The target was a TfoX N-terminal domain-containing protein from Flavobacteriaceae.

Target sequence: MKVTEGFLAYVLDQLAQWEGVYTQKMFGGVGLFYEGLMFGLVYNDSVALKVDLSNQSKYIAAGEAPITVFKTNTPLPSYYTVPGSVFENASDFVSWAKESYQIQVQKL

Starting antibody Fv, with heavy chain (HC) and light chain (LC) each numbered sequentially: VH: EVQLVQSGAEVKKPGASVKVSCKASGYTISGRAFHWVRQAPGQGLEWIGGIITSLEKPIYRRKFQGRVTMTADTSTSTVYMELSSLRSEDTAVYYCARVHGFGLFYWGQGTLVTVSS VL: DVQVTQSPSSLSASVGDRVTITCRSSQSIDDPFDQYGLSWYLHKPGKAPQLLIYEVSNRASGVPDRFSGSGSGTDFTLTISSLQPEDFATYYCMQYHRLRITFGQGTKVEIK

Computed backbone of the complex, before any changes:
């Protein structure tokens, strides 16, 4: 497994104020879910959130890029790693995560 | 442990409506999605629709659009499915299920709805 | 609409046999992180369906290791390595995409 228990526990702690977030093992990583929609993932002790044109610019401005997965280091174009300053601030991280959830809601 | 308990069996005439309840115990339904699945006699499993409970946002199979309503009551941890304009082919066991990730991990016991003249 | 087709529709087998059931979806799963799931269920008359395999290949809690799943794209397989008496049931694959669900038509596994 490419995700340590300690890192996953920290990610969930940063999301704790958003009641109802849960996880599931998938494809060597961990998906982050709310109400049956995956809004983010954890892979190789890195956390990424769903991105589209509505929120992409702030990730790029912070120097973030698509997370890579699998042995082939395949980029996932719509999931960007989260800036450390955002991840370390639970309120900011939850705010960015909820945007990612809304992107998935809009595609229903 | 999550437990889903459904309302009891119903007998209905054609043209009537039925409302089946599904009560979650042990956990709140906030932040969860629920689905309804039925099985008519001699048939396979058939998805009816689902609901994102905190938004009360239903997603229905096209076949049922216009005759099905799915709602949630977070204060009682209960989701509902109402099917109107019943026909004999709506006779089935109706299941509620709670999604976890992308799978249906928790199922209610089923509710038999019989539609007969 | 997505179509999910299982093969075979039914089969007869003996205790101890290796059983393979296939599932084909009309929608290819090219990005498994795009709100997509493929799972397998066991269903016996009078009981609720039981999840066996989620996300193609992961066994649900309490499911014996004789059950395994595999596949990608449009083609998926459930394998029972050594059929047991309690395994005679109807099996369903299920495609989940963005909260929409499509079940296969089912595969009835009967005692020979």

All structures and binding changes described here were computed by a model, and none was measured.

## Mutant 1: LC L99R

LC L99R, in CDR-L3, was predicted to weaken binding relative to the starting design, which remained the template. Leucine and arginine both packed against target Leu108, but in the mutant LC Gln35 lost its packing with target Leu37 and Met38, while HC His100 gained a hydrogen bond to target Gln24. A charged side chain was probably a poorer partner for this nonpolar spot.

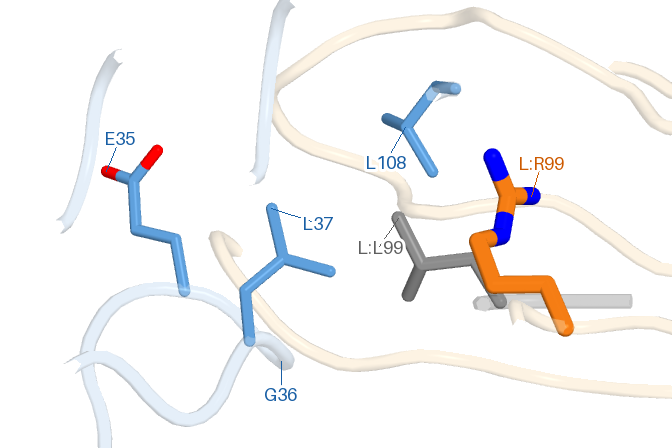
LC L99R near target Leu37 and Leu108, with the old side chain in gray, the new one in orange and target residues in blue. Each close-up shows one of several predicted models, with close polar atoms joined by dashes; some don't hold up in repeat predictions, and the text doesn't count them.

## Mutant 2: HC S30I and I52L

HC S30I in CDR-H1 and HC I52L in CDR-H2 together came out ahead in the prediction. HC Ser30 had made no lasting contact, whereas isoleucine rested against target Glu19. HC Ile52 had only grazed target Glu35, Leu37 and Leu108, whereas leucine settled onto Glu35. Glutamate offers methylene groups for nonpolar packing, which may have outweighed the loss of some HC contacts with target Gln24. Neither mutation could be credited alone, and both entered the template.

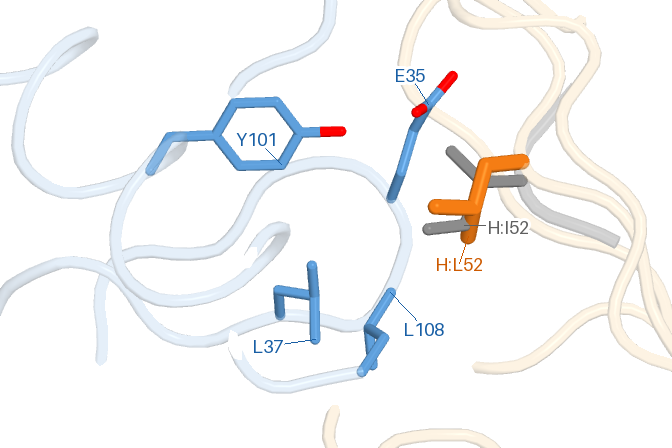
HC I52L with target Glu35, Leu37, Tyr101 and Leu108.

## Mutant 3: HC T53P

The CDR-H2 mutation HC T53P was expected to enhance affinity and was carried forward. Threonine had formed a backbone hydrogen bond to target Glu35, and proline packed against that residue instead. Because its ring restricts the backbone, proline may also have held the loop in a shape suited to the target.

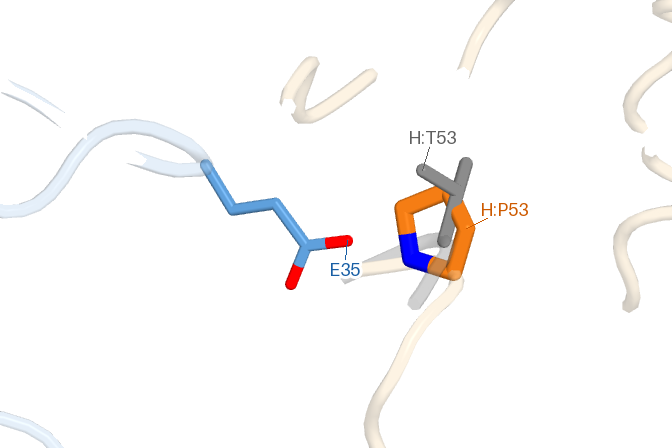
HC T53P beside target Glu35.

## Mutant 4: HC F105Y and LC E55D

Combining HC F105Y in CDR-H3 with LC E55D in CDR-L2 left predicted binding about the same, and the template was kept. HC Phe105 had only brushed target Gln24, and tyrosine found no steady partner. LC Glu55 had lain against target Met26, which the shorter aspartate scarcely reached. LC Pro32 also lost its packing with target Phe27, suggesting that these contacts contributed little.

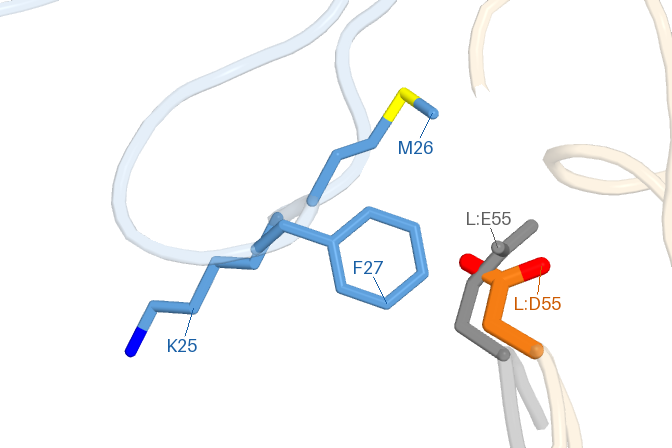
LC E55D with target Lys25, Met26 and Phe27.

## Mutant 5: HC G31L and G101Y

The mutant carrying HC G31L in CDR-H1 and HC G101Y in CDR-H3 was predicted to bind far worse and was dropped. HC Gly31 had shared a backbone-to-backbone hydrogen bond with target Glu35. With leucine this bond disappeared, as did neighboring CDR-H1 contacts with target Glu19, Gly20 and Glu35. HC Tyr101 gained packing with target Gln24 and hydrogen bonds to Gln24 and the Lys25 backbone. Added bulk may have displaced CDR-H1, although the cost could not be assigned to one mutation.

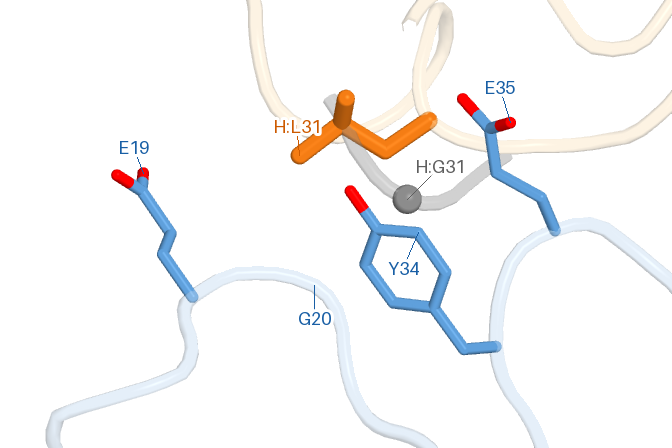
HC G31L among target Glu19, Gly20, Tyr34 and Glu35.

## Mutant 6: LC P32I

Predicted affinity was essentially unchanged by LC P32I in CDR-L1, which was not adopted. Isoleucine leaned on target Phe27 as proline had, so the aromatic ring seemed to accept either aliphatic partner.

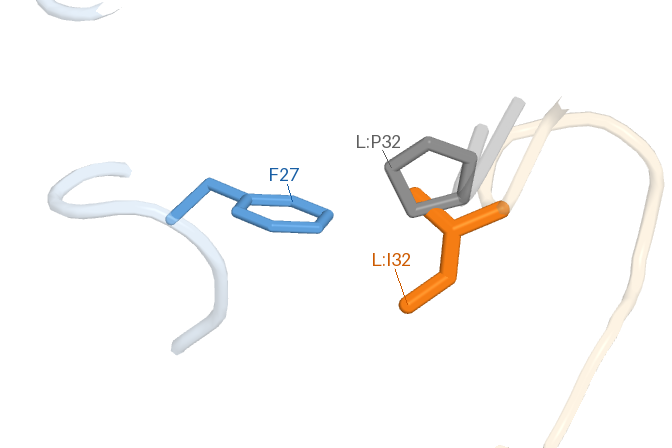
LC P32I beside target Phe27.

## Mutant 7: LC Q35F

LC Q35F, also in CDR-L1, came out behind the template in the prediction and was set aside. Glutamine had hydrogen-bonded to the backbone of target Met38 and packed against Met38 and Gln104. Phenylalanine contacted target Met38 and Tyr79, but its ring could not supply that bond. Nearby, LC Pro32 lost its packing with target Phe27, and LC Phe33 with target Met38 and Leu41. New HC contacts with target Gln24 and Leu108 apparently did not compensate.

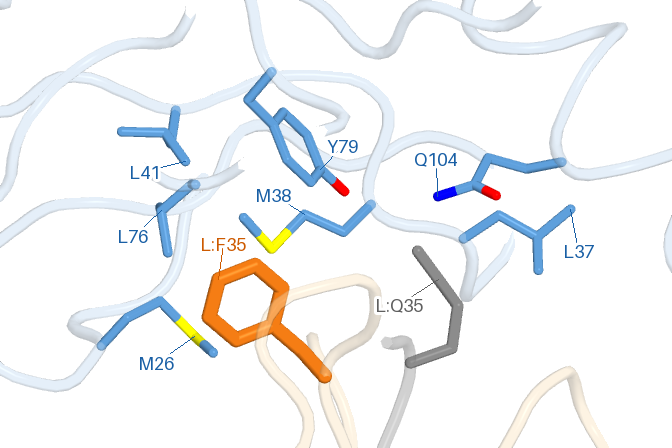
LC Q35F with target residues including Leu37, Met38, Tyr79 and Gln104.

## Mutant 8: HC G31Y and LC R98W

Pairing HC G31Y with LC R98W in CDR-L3 was expected to reduce affinity, so the template stood. HC Tyr31 kept the backbone bond to target Glu35 and added contacts with target Glu19, Gly20 and Tyr34. Tryptophan removed a positive charge beside target Lys107 and packed against Gln104 and Lys107. However, HC Ile30, HC Ala33 and LC Leu99 lost their packing with target Glu19, Glu35 and Gly36, respectively. The large rings may have gained contacts at their neighbors' expense.

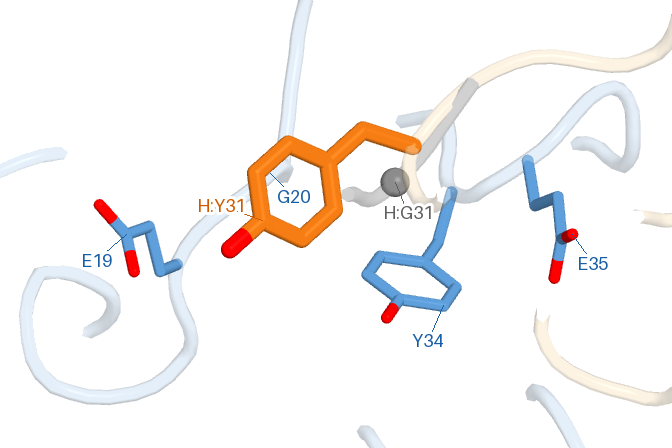
HC G31Y with target Glu19, Gly20, Tyr34 and Glu35.

## Mutant 9: HC F105Y

On its own, HC F105Y made no appreciable difference to predicted binding and was not retained. The glancing contact with target Gln24 again disappeared, consistent with a position at the margin of the interface. The result also implied that LC E55D had been roughly neutral in mutant 4.

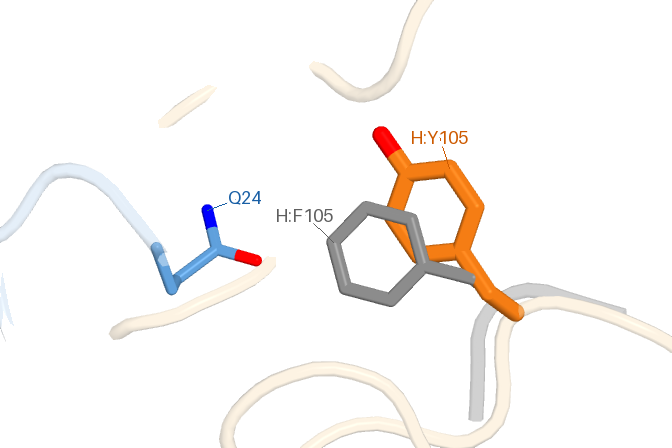
HC F105Y near target Gln24.

## Mutant 10: LC R98F

LC R98F came out level with the template in the prediction, and arginine stayed. Phenylalanine preserved the packing against target Lys107, removed the like-charge pairing and reached target Leu108, while LC Phe33 lost contact with target Leu41. The repulsion may have been mild, as is common between flexible charged groups with access to water.

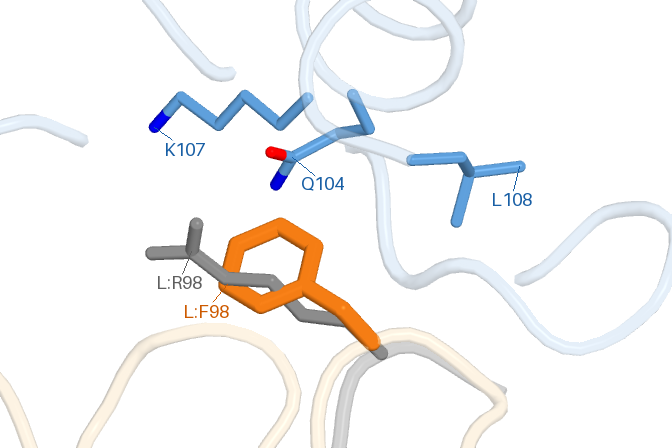
LC R98F with target Gln104, Lys107 and Leu108.

## Mutant 11: LC L99D

LC L99D was predicted to weaken binding greatly and was discarded. In the template, leucine lay against target Gly36, Leu37 and Leu108. Aspartate only skimmed target Glu35 and Gly36, and LC Pro32 lost its packing with target Phe27. A short carboxylate is costly to strip of water and may also have been repelled by target Glu35. Together with LC L99R, this suggested that the site preferred a hydrophobic side chain to a charge of either sign.

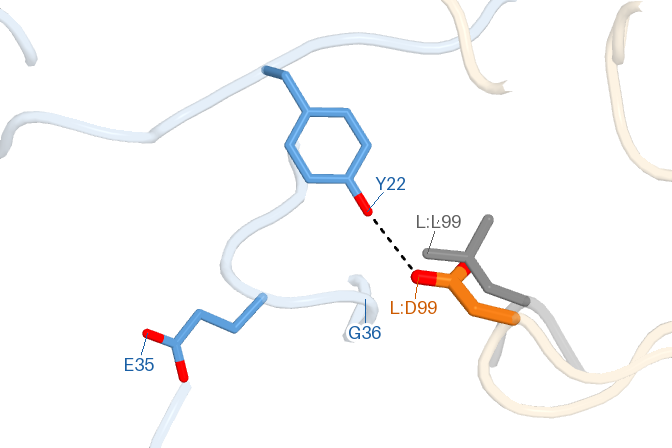
LC L99D near target Tyr22, Glu35 and Gly36, with the old binder superimposed on the new pose.

## Mutant 12: LC P32A

With LC P32A, expected affinity stayed about the same, and proline was kept. Even alanine reached target Phe27. LC Asp34 gained a salt bridge to target Lys50 and a hydrogen bond to target Gln104, without evident benefit. Proline, isoleucine and alanine thus appeared interchangeable at this position.

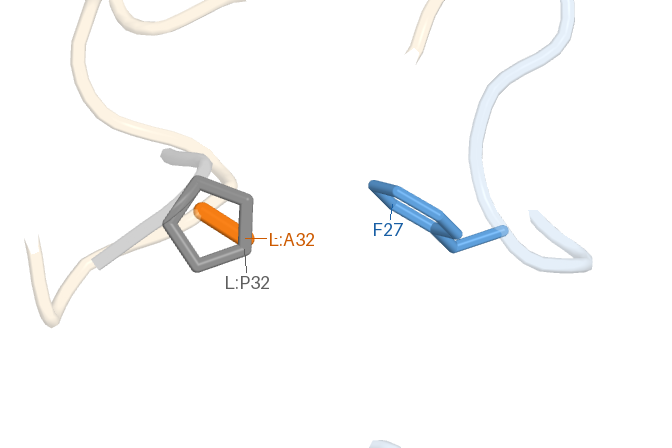
LC P32A beside target Phe27.

## Mutant 13: HC G31V and L52E

HC G31V with HC L52E fell far behind in the prediction, and neither was carried forward. Valine lost the backbone bond to target Glu35, and the adjoining CDR-H1 contacts with target Glu19, Gly20 and Glu35 went too. HC Glu52 still packed against target Glu35 but brought two negative charges together. Either the branched valine or this repulsion could have been responsible. Gains elsewhere, including a salt bridge from LC Asp34 to target Lys50, were apparently insufficient.

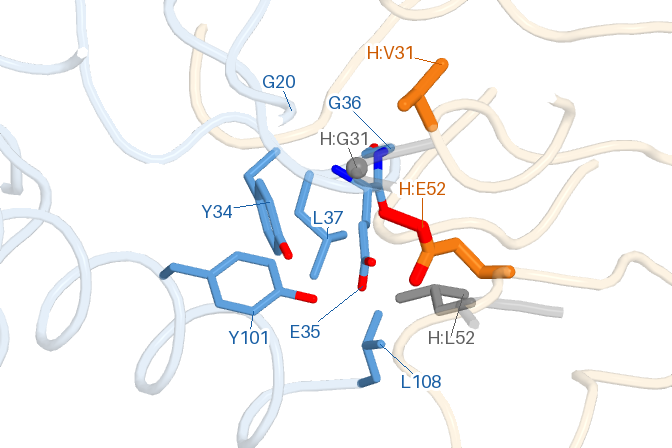
HC L52E and G31V with target residues including Gly20, Tyr34, Glu35 and Gly36.

## Mutant 14: HC I30V

Shortening the side chain through HC I30V had little effect on predicted binding, and the template was unchanged. Valine maintained the contact with target Glu19, so the extra carbon of isoleucine seemed dispensable.

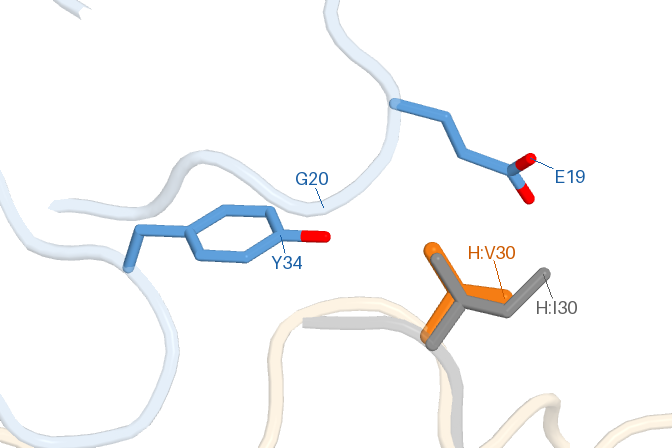
HC I30V with target Glu19, Gly20 and Tyr34.

## Mutant 15: LC Y54F and Y96W

The framework mutation LC Y54F, combined with LC Y96W in CDR-L3, was expected to reduce affinity sharply, and both were rejected. LC Phe54 still packed against target Gln24. LC Tyr96 had hydrogen-bonded to the backbone of target Gly36, whereas tryptophan made no stable contact. The bond from LC Gln35 to target Met38 also vanished, as did the packing of HC Pro53 with target Glu35 and LC Pro32 with target Phe27. Such scattered losses suggested that the bulky indole disturbed the fit, though neither mutation was tested alone.

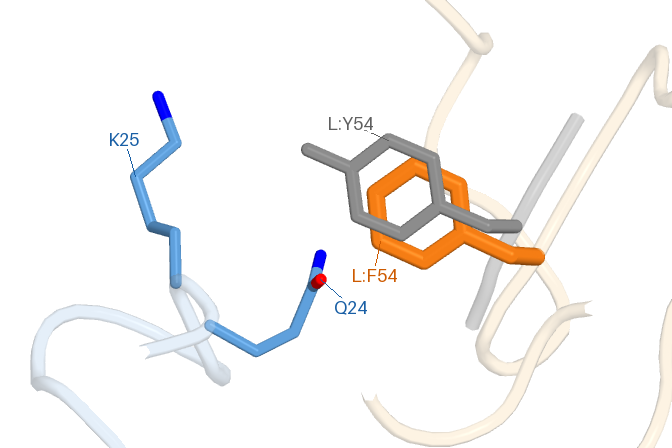
LC Y54F with target Gln24 and Lys25.

## Mutant 16: HC G103H and LC Y96N

HC G103H in CDR-H3 and LC Y96N were together predicted to strengthen binding, and this mutant became the template. Histidine packed against target Gln24, where glycine had offered no steady contact. Asparagine, like tryptophan before it, gave up the hydrogen bond to target Gly36, so that loss alone was unlikely to explain mutant 15. The new packing may have helped, or the smaller asparagine may have made room for the histidine, but their contributions were not separated.

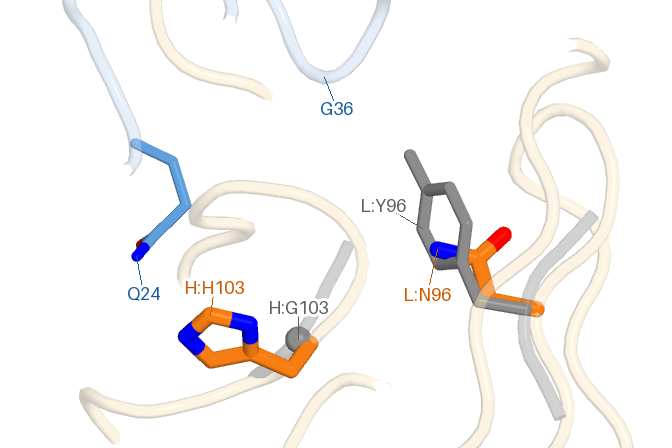
HC G103H and LC Y96N with target Gln24 and Gly36.

## Mutant 17: HC F34Y

The CDR-H1 mutant HC F34Y was predicted to bind about as well as the new template and was not adopted. Neither ring made a lasting contact with the target. Nearby changes may have canceled out: HC Gly31 gained a backbone hydrogen bond to target Glu35 and HC Ser54 met target Tyr34, while HC Ile30 left target Glu19.

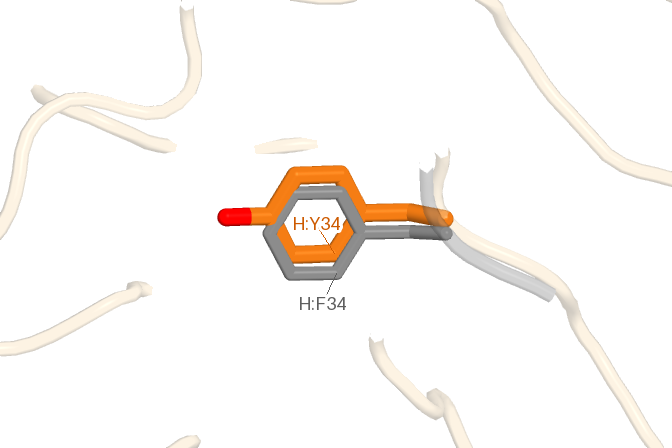
HC F34Y, with no target residue close enough to be drawn.

## Mutant 18: HC G101N

HC G101N was predicted to weaken binding, and glycine was retained. Glycine had lightly touched target Tyr22, Gln24, Phe33 and Gly36, whereas asparagine packed against Gln24 and Phe33. The contacts alone did not explain the decline. Possibly the loop needed glycine's backbone freedom or small size, which would also fit the result for the mutant containing HC G101Y.

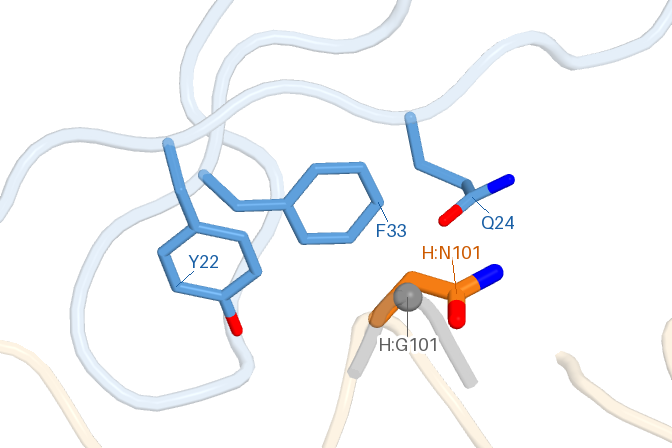
HC G101N with target Tyr22, Gln24 and Phe33.

## What the predictions favored

The best design overall was mutant 16, which carried HC S30I, I52L, T53P and G103H together with LC Y96N. It was predicted to bind far better than the starting design, and its interface was modeled with confidence.

Final sequence: VH: EVQLVQSGAEVKKPGASVKVSCKASGYTIIGRAFHWVRQAPGQGLEWIGGILPSLEKPIYRRKFQGRVTMTADTSTSTVYMELSSLRSEDTAVYYCARVHGFHLFYWGQGTLVTVSS VL: DVQVTQSPSSLSASVGDRVTITCRSSQSIDDPFDQYGLSWYLHKPGKAPQLLIYEVSNRASGVPDRFSGSGSGTDFTLTISSLQPEDFATYYCMQNHRLRITFGQGTKVEIK

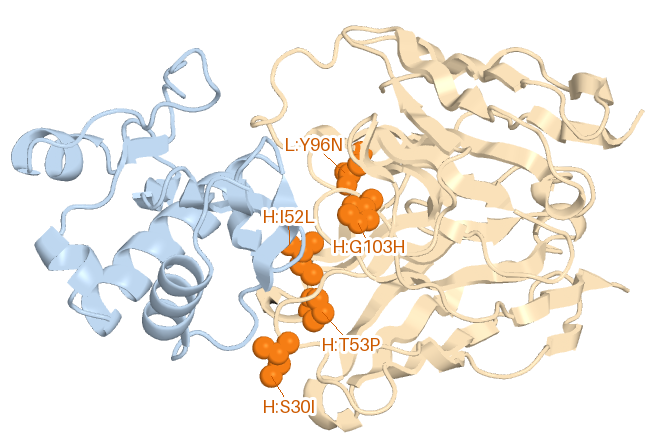
The whole final complex, with the target in pale blue, the binder in pale orange and side chains that differ from the start as orange spheres.

The predictions favored a close, uncharged fit around the target stretch from Glu35 to Met38. HC Ala33, Leu52 and Pro53 packed around target Glu35, while HC Gly31 and Ser54 hydrogen-bonded to it. Of the retained mutations, only HC T53P had its predicted benefit isolated. Further along, the preferred partners were hydrophobic LC Leu99 against target Gly36 and Leu37, and the amide of LC Gln35 at the target Met38 backbone.

A second patch, on the target strands, took ring side chains from CDR-H3: HC His100 on target Tyr22 and Gln24, HC Phe102 on target Met26 and Phe33, and HC His103 on target Gln24. By contrast with the central positions, HC 30, 34 and 105 and LC 32, 55 and 98 each accepted an alternative with little predicted effect.

The predictions argued against a charge at LC 99, phenylalanine at LC 35 and replacement of HC Gly101. Less certainly, because the evidence came from double mutants, they also disfavored a larger residue in place of HC Gly31, an acid at HC 52 beside target Glu35, and added bulk at LC 96.